Q: The target is a cupin domain-containing protein from Chloroflexota: MLRRLDPERELVTFDGSRIVEVLGRVATDNAAMSVARIVMPAGRGQPLRRNRFHEVLIVVEGSCEVALPTGTLVLRPNDVLELPALTLYAECGGANGCVAWAICTPAFSRDLVEFLA

The starting nanobody, numbered sequentially along its chain, is: QVQLVETGGGLVQPGGSLRLSCAASGFPFSFLNMGWARQVPGKGLEWVSYIYRDGDPVYQDSVKGRFTISRDNAKSTVYLQMNSLKPEDTAVYYCATFYFDYDNELIMSSWGQGTQVTVSS

Folding the sequences together gives this model.
């Protein structure tokens, strides 16, 4: 089935990121996986956290900075970052912001996120 | 784990000034949203000011125009400049990280041990 971005499903987070789920628990009643488009403003991002899902982050525009216990990464267009479950991380949009896709298995749920700072 | 240490408290007369500092370690500081809260004697803990990782500040109404929060990412430090201090500002001041939960409620965590500010004649 073809899935398209639905602007009416856009969630704006406290950091100003704009998130649209195209596949997952809310958009399609799919618990096995989720796919969401994220637009991160420059210098803003979600807080330090660890998740009980595996996440794949794919940058398509701009850049994204990701802090891990082992150091900081800069993701550029066409970079793919794999974040296994229980990986501690935070991220933010780079100087020009970031457009990225997040793929989660199992599907994203707020109950699977533990914020730490 | 994020670790926070506050300094700069003390005794000051009404109308005076103090600058609080909070040194952070244990995680890259530029990824942390930071803030200050205070424990006023006989009352609960209340947020005072917070600052996003990009430097965008927010203030409690009672301190707007008198307090200035700032951060120096190169020094992994957040500051609270407190001017025109009043006796009601007397409290233990705590540094913390912050985020908003999925219900948009402000959550402060990773608390420091606090620094006493006393405003008294």
């Amino acid at each position: 089935m073809l899935r398209r971005l639905d602007p009416e499903r856009e969630l704006v987070t406290f950091d100003g990121s704009r998130i649209v789920e195209v596949l997952g628990r809310v958009a399609t009643d799919n618990a096995a996986m989720s796919v969401a488009r994220i637009v991160m403003p420059a210098g803003r991002g979600q807080p330090l956290r660890r998740n009980r899902f595996h996440e794949v982050l794919i940058v398509v525009e701009g850049s994204c900075e990701v802090a891990l216990p082992t150091g900081t990464l800069v993701l550029r267009p066409n970079d793919v970052l794999e974040l296994p479950a229980l990986t501690l991380y935070a991220e933010c949009g780079g100087a020009n912001g970031c457009v990225a896709w997040a793929i989660c298995t199992p599907a994203f749920s707020r109950d699977l996120v533990e914020f730490l700072a | 784990q994020v670790q926070l240490v506050e300094t700069g408290g003390g005794l000051v007369q009404p109308g005076g000034s103090l600058r609080l500092s909070c040194a952070a370690s244990g995680f890259p500081f530029s990824f942390l949203n930071m803030g200050w809260a205070r424990q006023v004697p006989g009352k609960g803990l209340e947020w005072v000011s917070y600052i996003y990782r990009d430097g965008d500040p927010v203030y409690q109404d009672s301190v707007k125009g008198r307090f200035t929060i700032s951060r120096d990412n190169a020094k992994s430090t957040v500051y609270l400049q407190m001017n025109s201090l009043k006796p009601e500002d007397t409290a233990v001041y705590y540094c913390a990280t912050f985020y908003f939960d999925y219900d948009n409620e402000l959550i402060m965590s990773s608390w420091g041990q606090g620094t006493q500010v006393t405003v008294s004649s």

How does it sit?

A: Every structure and binding effect here is computed, not measured. In CDR1, Phe27 and Phe31 lie against target strands around Ala67 and Ala90. In CDR2, Tyr52, Asp54 and Asp56 meet target Arg44. CDR3 reaches target Phe14, Arg110 and the C-terminal residues.

Q: The first step is T97W/F98Y in CDR3. Thr97 rests on target Ala117, which Phe98 only grazes. How would you describe its impact on binding?

A: Negative, the prediction suggests, so the starting design remains the current lead. Trp97 reaches target Leu48, Phe115 and Leu116, hydrogen-bonding to the Leu116 backbone, while Tyr98 has no steady contact. Binder Phe27 gains contacts, but Arg53, Asp54 and Tyr99 lose some, so the added bulk may shift the nanobody.

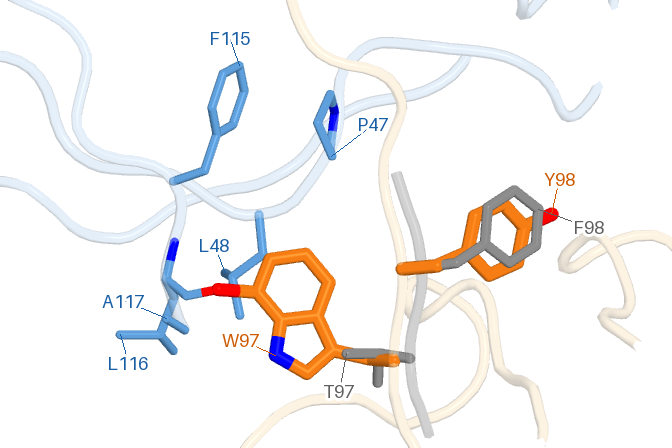
T97W/F98Y near target Leu48, Phe115, Leu116 and Ala117, with old side chains gray, new ones orange and target residues blue. These views use one predicted model apiece and draw its polar contacts as dashes; the description keeps to bonds found in a majority of the models.

Q: In CDR3, Phe100 contacts target Phe14, and Ser109 brushes target Leu116 and Ala117. Is F100L/S109Y a weaker or stronger partner?

A: Far weaker, by prediction. No reliable pose emerges, so contacts cannot explain the loss, and neither change can be singled out.

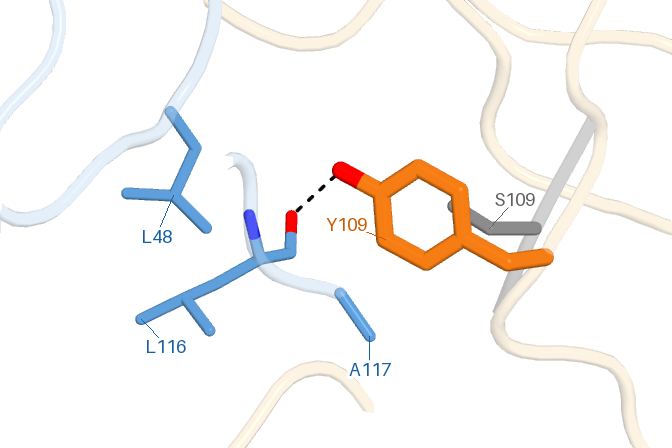
S109Y near target Leu48, Leu116 and Ala117.

Q: CDR3's Tyr102 sits against target Phe108, Arg110, Val113 and Phe115. Does Y102K compromise recognition?

A: Yes, predicted recognition suffers. Lysine finds no steady contact, probably because a flexible, positive side chain suits neither the hydrophobic patch nor target Arg110.

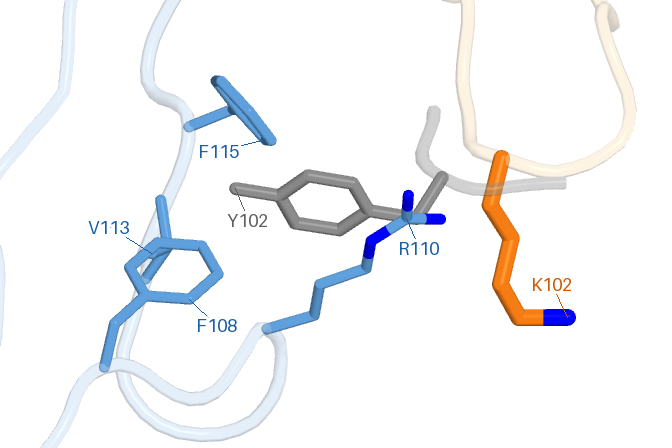
Y102K near target Phe108, Arg110, Val113 and Phe115.

Q: Binder Phe31 covers target Glu65 to Ala67, Thr72 and Ala90 to Cys92, while binder Asp56 forms a salt bridge with target Arg44. Does F31L/D56I outperform the current lead?

A: No, it is predicted to underperform badly, with no trustworthy pose. Losing the broad ring, the charge pair or both could be responsible.

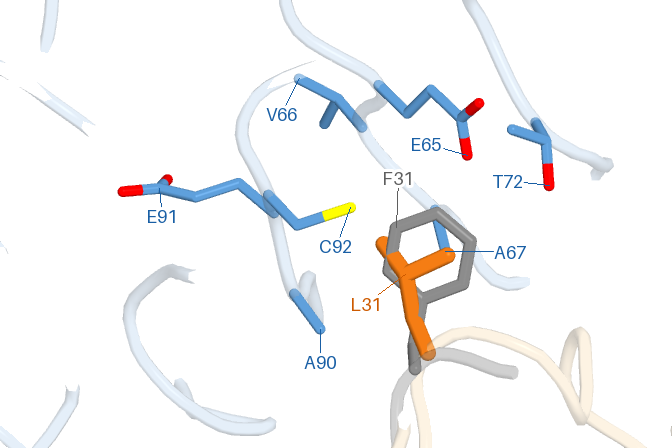
F31L near target Glu65, Ala67, Ala90 and Cys92.

Q: CDR1's Pro28 touches target Ala67, and binder Tyr102 occupies the patch around target Phe108. Should I expect P28T/Y102F to leave binding intact or alter it?

A: Expect it to alter binding for the better; this becomes the current lead. Phe102 keeps the same partners, while Thr28 only skims target Ala67 and Thr72. The mostly nonpolar patch may prefer a ring without a hydroxyl, but either change could supply the gain.

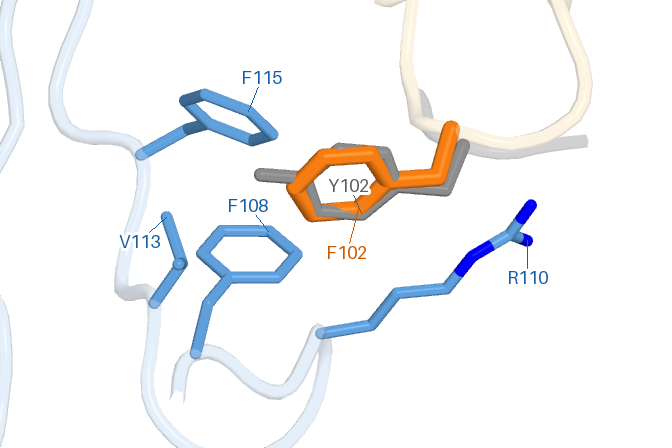
Y102F near target Phe108, Arg110, Val113 and Phe115.

Q: Binder Phe27 lies on target Leu48, Ala67 and Ala90, and binder Phe100 on target Phe14. What is the impact of F27M/F100Y?

A: Strongly negative, as modelled. Met27 keeps only target Leu48, while Tyr100 still meets target Phe14. Reduced coverage of the strands is a plausible cause, though the new hydroxyl could also matter.

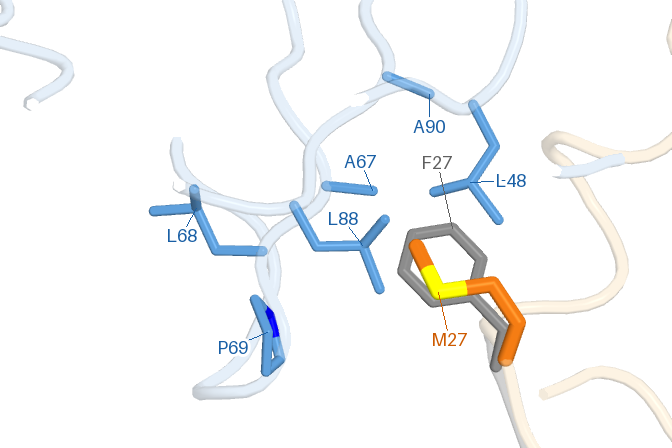
F27M near target Leu48, Ala67 and Ala90.

Q: CDR3's Tyr99 contacts target Pro47, Phe115 and Ala117. Is Y99V a weaker or stronger partner?

A: Much weaker, in the prediction, with no dependable pose. Valine is probably too short to span those residues.

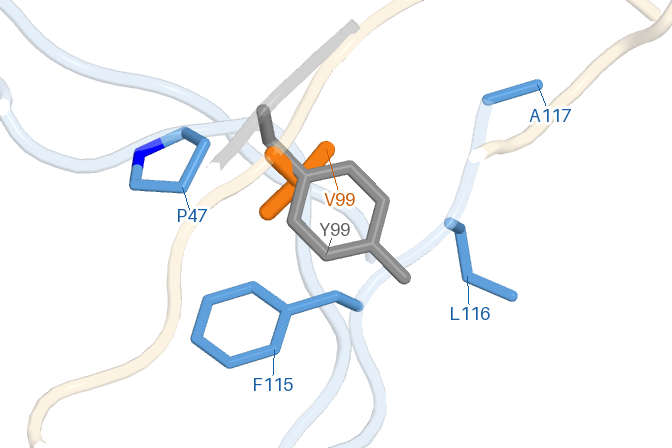
Y99V near target Pro47, Phe115 and Ala117.

Q: CDR1's Leu32 grazes target Ala117, and binder Ser109 lightly touches target Leu116 and Ala117. Does L32V/S109G compromise recognition?

A: Yes, predicted recognition falls sharply, and the pose is uncertain. Such faint contacts don't explain this; a beta-branched valine or flexible glycine might disturb loop shape.

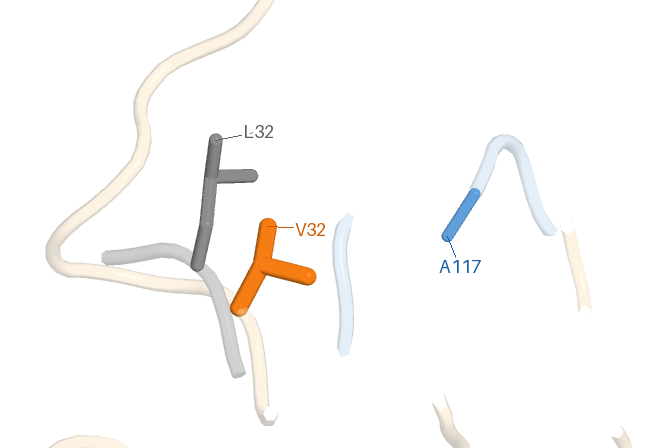
L32V near target Ala117.

Q: CDR3's Asp103 pairs with target Arg110, while binder Ser109 skims the target's C-terminus. Is it correct that D103E/S109M outperforms the current lead?

A: No, computed performance is on par, so neither change is kept. Glu103 preserves the salt bridge and Met109 rests against target Leu116 and Ala117, but binder Tyr99 loses that alanine, perhaps offsetting any gain.

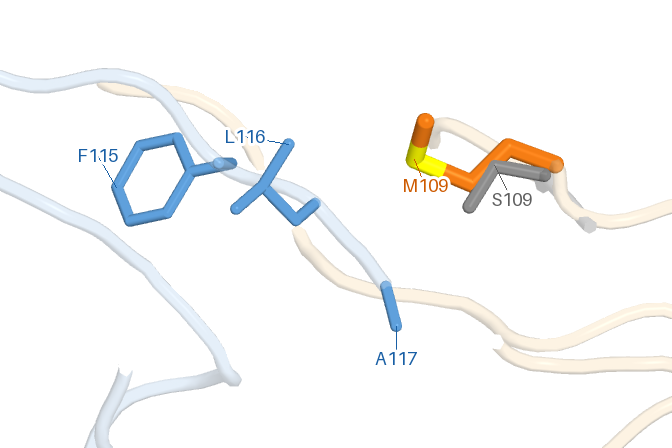
S109M near target Phe115, Leu116 and Ala117.

Q: Binder Phe102 nestles among target Phe108, Arg110, Val113 and Phe115. Should I expect F102V to leave binding intact or alter it?

A: Expect it to be far worse, with no reliable placement. Hydrophobicity alone seems insufficient here without a ring's reach and flat face.

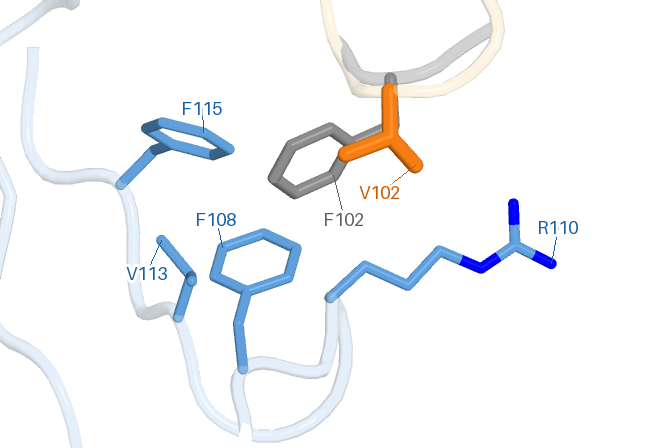
F102V near target Phe108, Arg110, Val113 and Phe115.

Q: CDR1's Asn33 makes no lasting target contact. How would you describe the impact of N33D?

A: Positive, by prediction, and it joins the current lead. Asp33 only brushes target Phe14 and Gly45, but CDR2's Arg53 trades target Gly43 and Cys92 for Arg44 and Gly45, hydrogen-bonding to the Gly45 backbone. The new negative charge may help position binder Arg53.

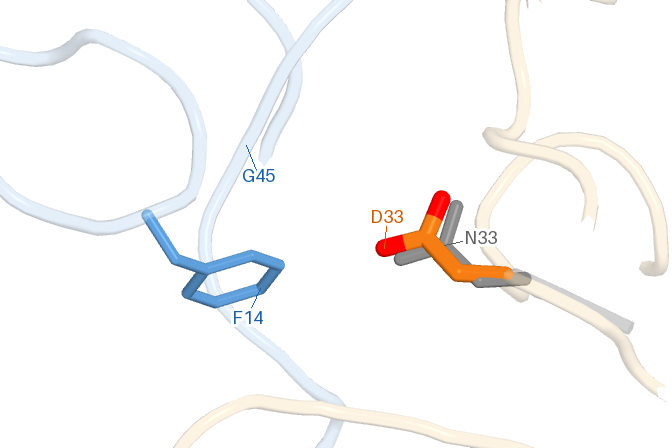
N33D near target Phe14 and Gly45.

Q: CDR3's Asp101 has no steady partner on the target. Is D101N a weaker or stronger binder?

A: Neither, as modelled, so it is not kept. Asn101 also stays clear, suggesting this charge matters little.

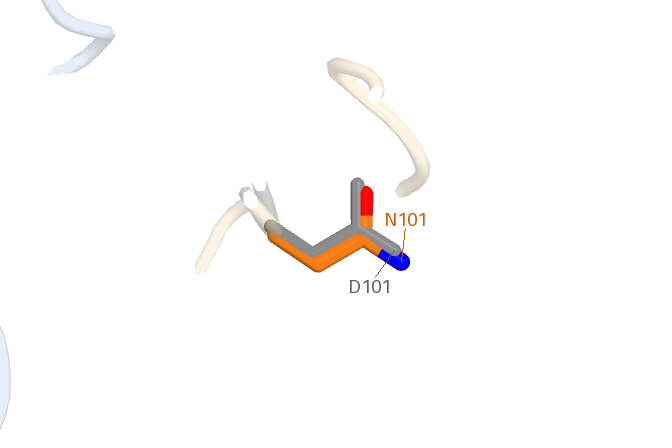
D101N, with no target residue close enough to draw.

Q: Binder Phe102 fills its patch and hydrogen-bonds through its backbone to target Arg110, while binder Ser109 now hydrogen-bonds to the backbone of target Ala117. Does F102W/S109W compromise recognition?

A: Yes, predicted recognition declines. Trp102 keeps the same neighbors and Trp109 lies against target Leu116 and Ala117, but both hydrogen bonds disappear. One or both larger rings may spoil the fit.

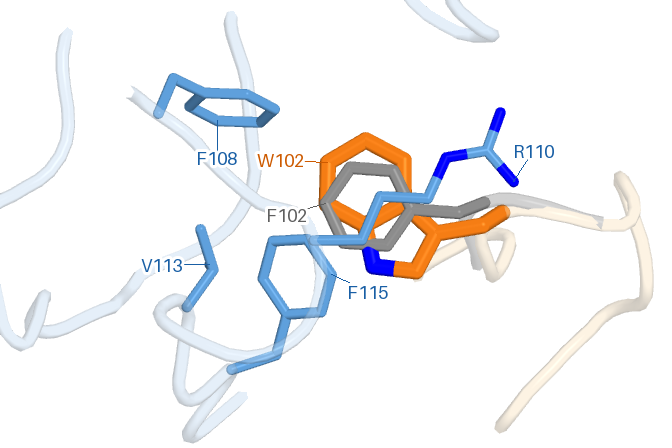
F102W near target Phe108, Arg110, Val113 and Phe115.

Q: CDR3's Leu106 makes no consistent target contact. Does L106R outperform the current lead?

A: No, it is predicted to be on par, and leucine stays. Arg106 also lacks a steady contact, which probably explains the tolerance.

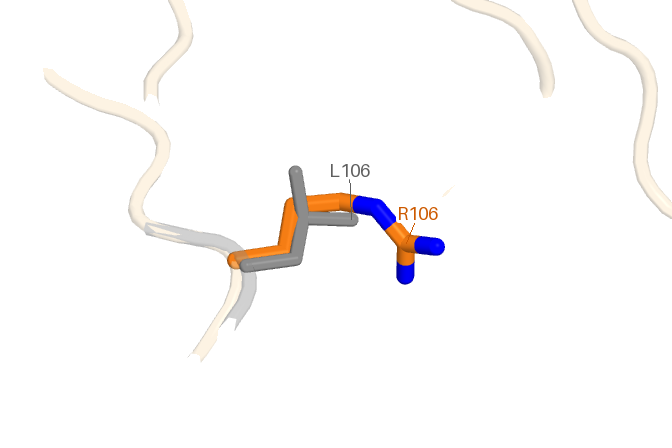
L106R, with no target residue close enough to draw.

Q: Binder Phe100 leans on target Phe14. Should I expect F100P to leave binding intact or alter it?

A: Expect a large turn for the worse. Pro100 touches target Phe14 and Pro47, and new contacts appear elsewhere, but binder Tyr99 loses target Phe14 and Ala117, and binder Arg53 loses target Arg44. Besides removing the aromatic ring, proline may distort CDR3.

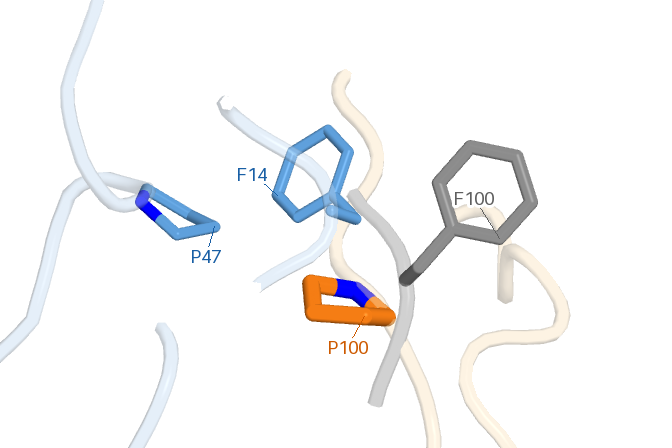
F100P near target Phe14 and Pro47.

Q: At that same contact with target Phe14, what is the impact of F100L alone?

A: Negative, in the prediction, though less so than proline. Leu100 still touches target Phe14, so an aromatic partner probably suits that ring better than an aliphatic one.

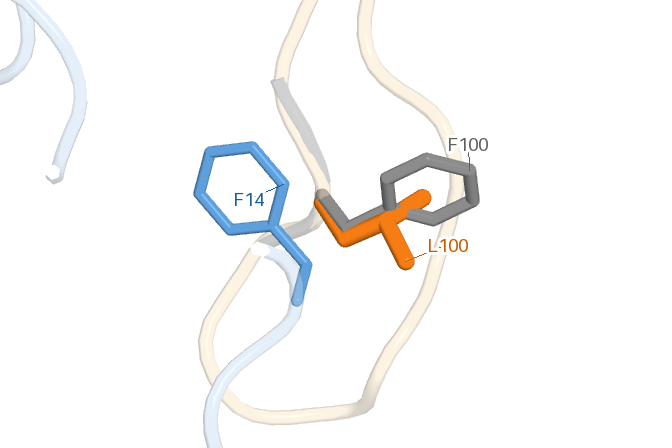
F100L near target Phe14.

Q: CDR2's Tyr52 lies against target Phe14 and Arg44. Is Y52V a weaker or stronger partner?

A: Far weaker, as computed. Val52 keeps target Phe14 but loses target Arg44, and binder Arg53 and Asp54 stop packing against it too. The tyrosine may organize CDR2 around that arginine.

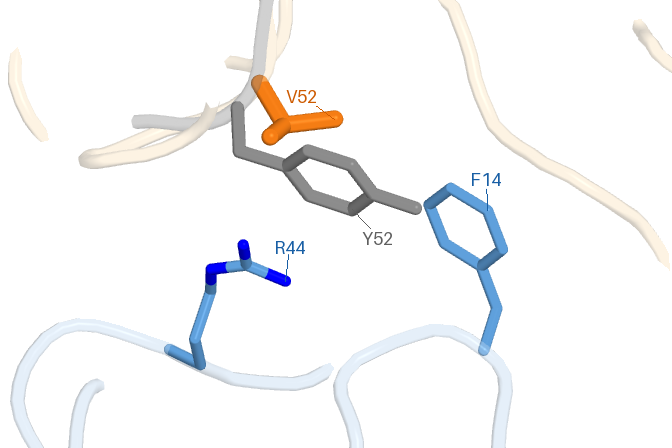
Y52V near target Phe14 and Arg44.

Q: Which design is best overall?

A: The P28T/N33D/Y102F variant, predicted to bind better than the start, with moderate confidence in its modelled interface: QVQLVETGGGLVQPGGSLRLSCAASGFTFSFLDMGWARQVPGKGLEWVSYIYRDGDPVYQDSVKGRFTISRDNAKSTVYLQMNSLKPEDTAVYYCATFYFDFDNELIMSSWGQGTQVTVSS

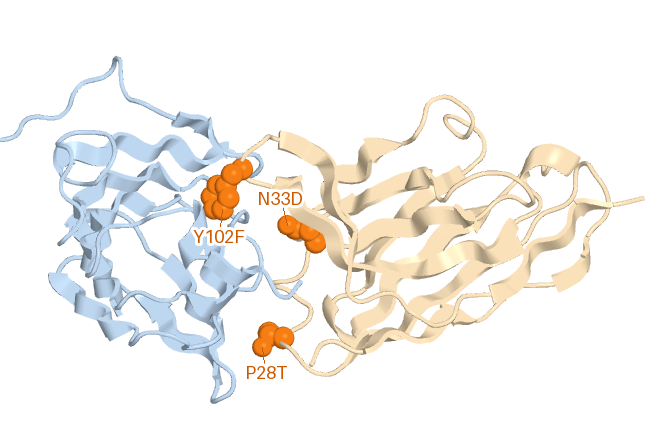
The final complex, with the target pale blue, the binder pale orange and the P28T/N33D/Y102F side chains as orange spheres.

Q: What does this target want from a binder?

A: The predictions favor aromatic binder residues: Tyr52 against target Phe14 and Arg44, Tyr99 across target Pro47 and Phe115, Phe100 on target Phe14, and Phe102 in the patch around target Phe108. Binder Phe27 and Phe31 cover the strands and look worth keeping, though neither is changed alone.

They also favor retaining acidic partners for the target's arginines, binder Asp54 and Asp56 for Arg44 and an acid at binder position 103 for Arg110. Binder Asp33 helps, possibly by steering Arg53 toward the target's backbone. Binder positions 101 and 106 appear tolerant.

In the binder, the predictions argue against valine at 52, 99 or 102, lysine at 102, and leucine or especially proline at 100. Extra bulk at 97 or 109, seen only in paired changes, brings no predicted gain even where it adds contacts.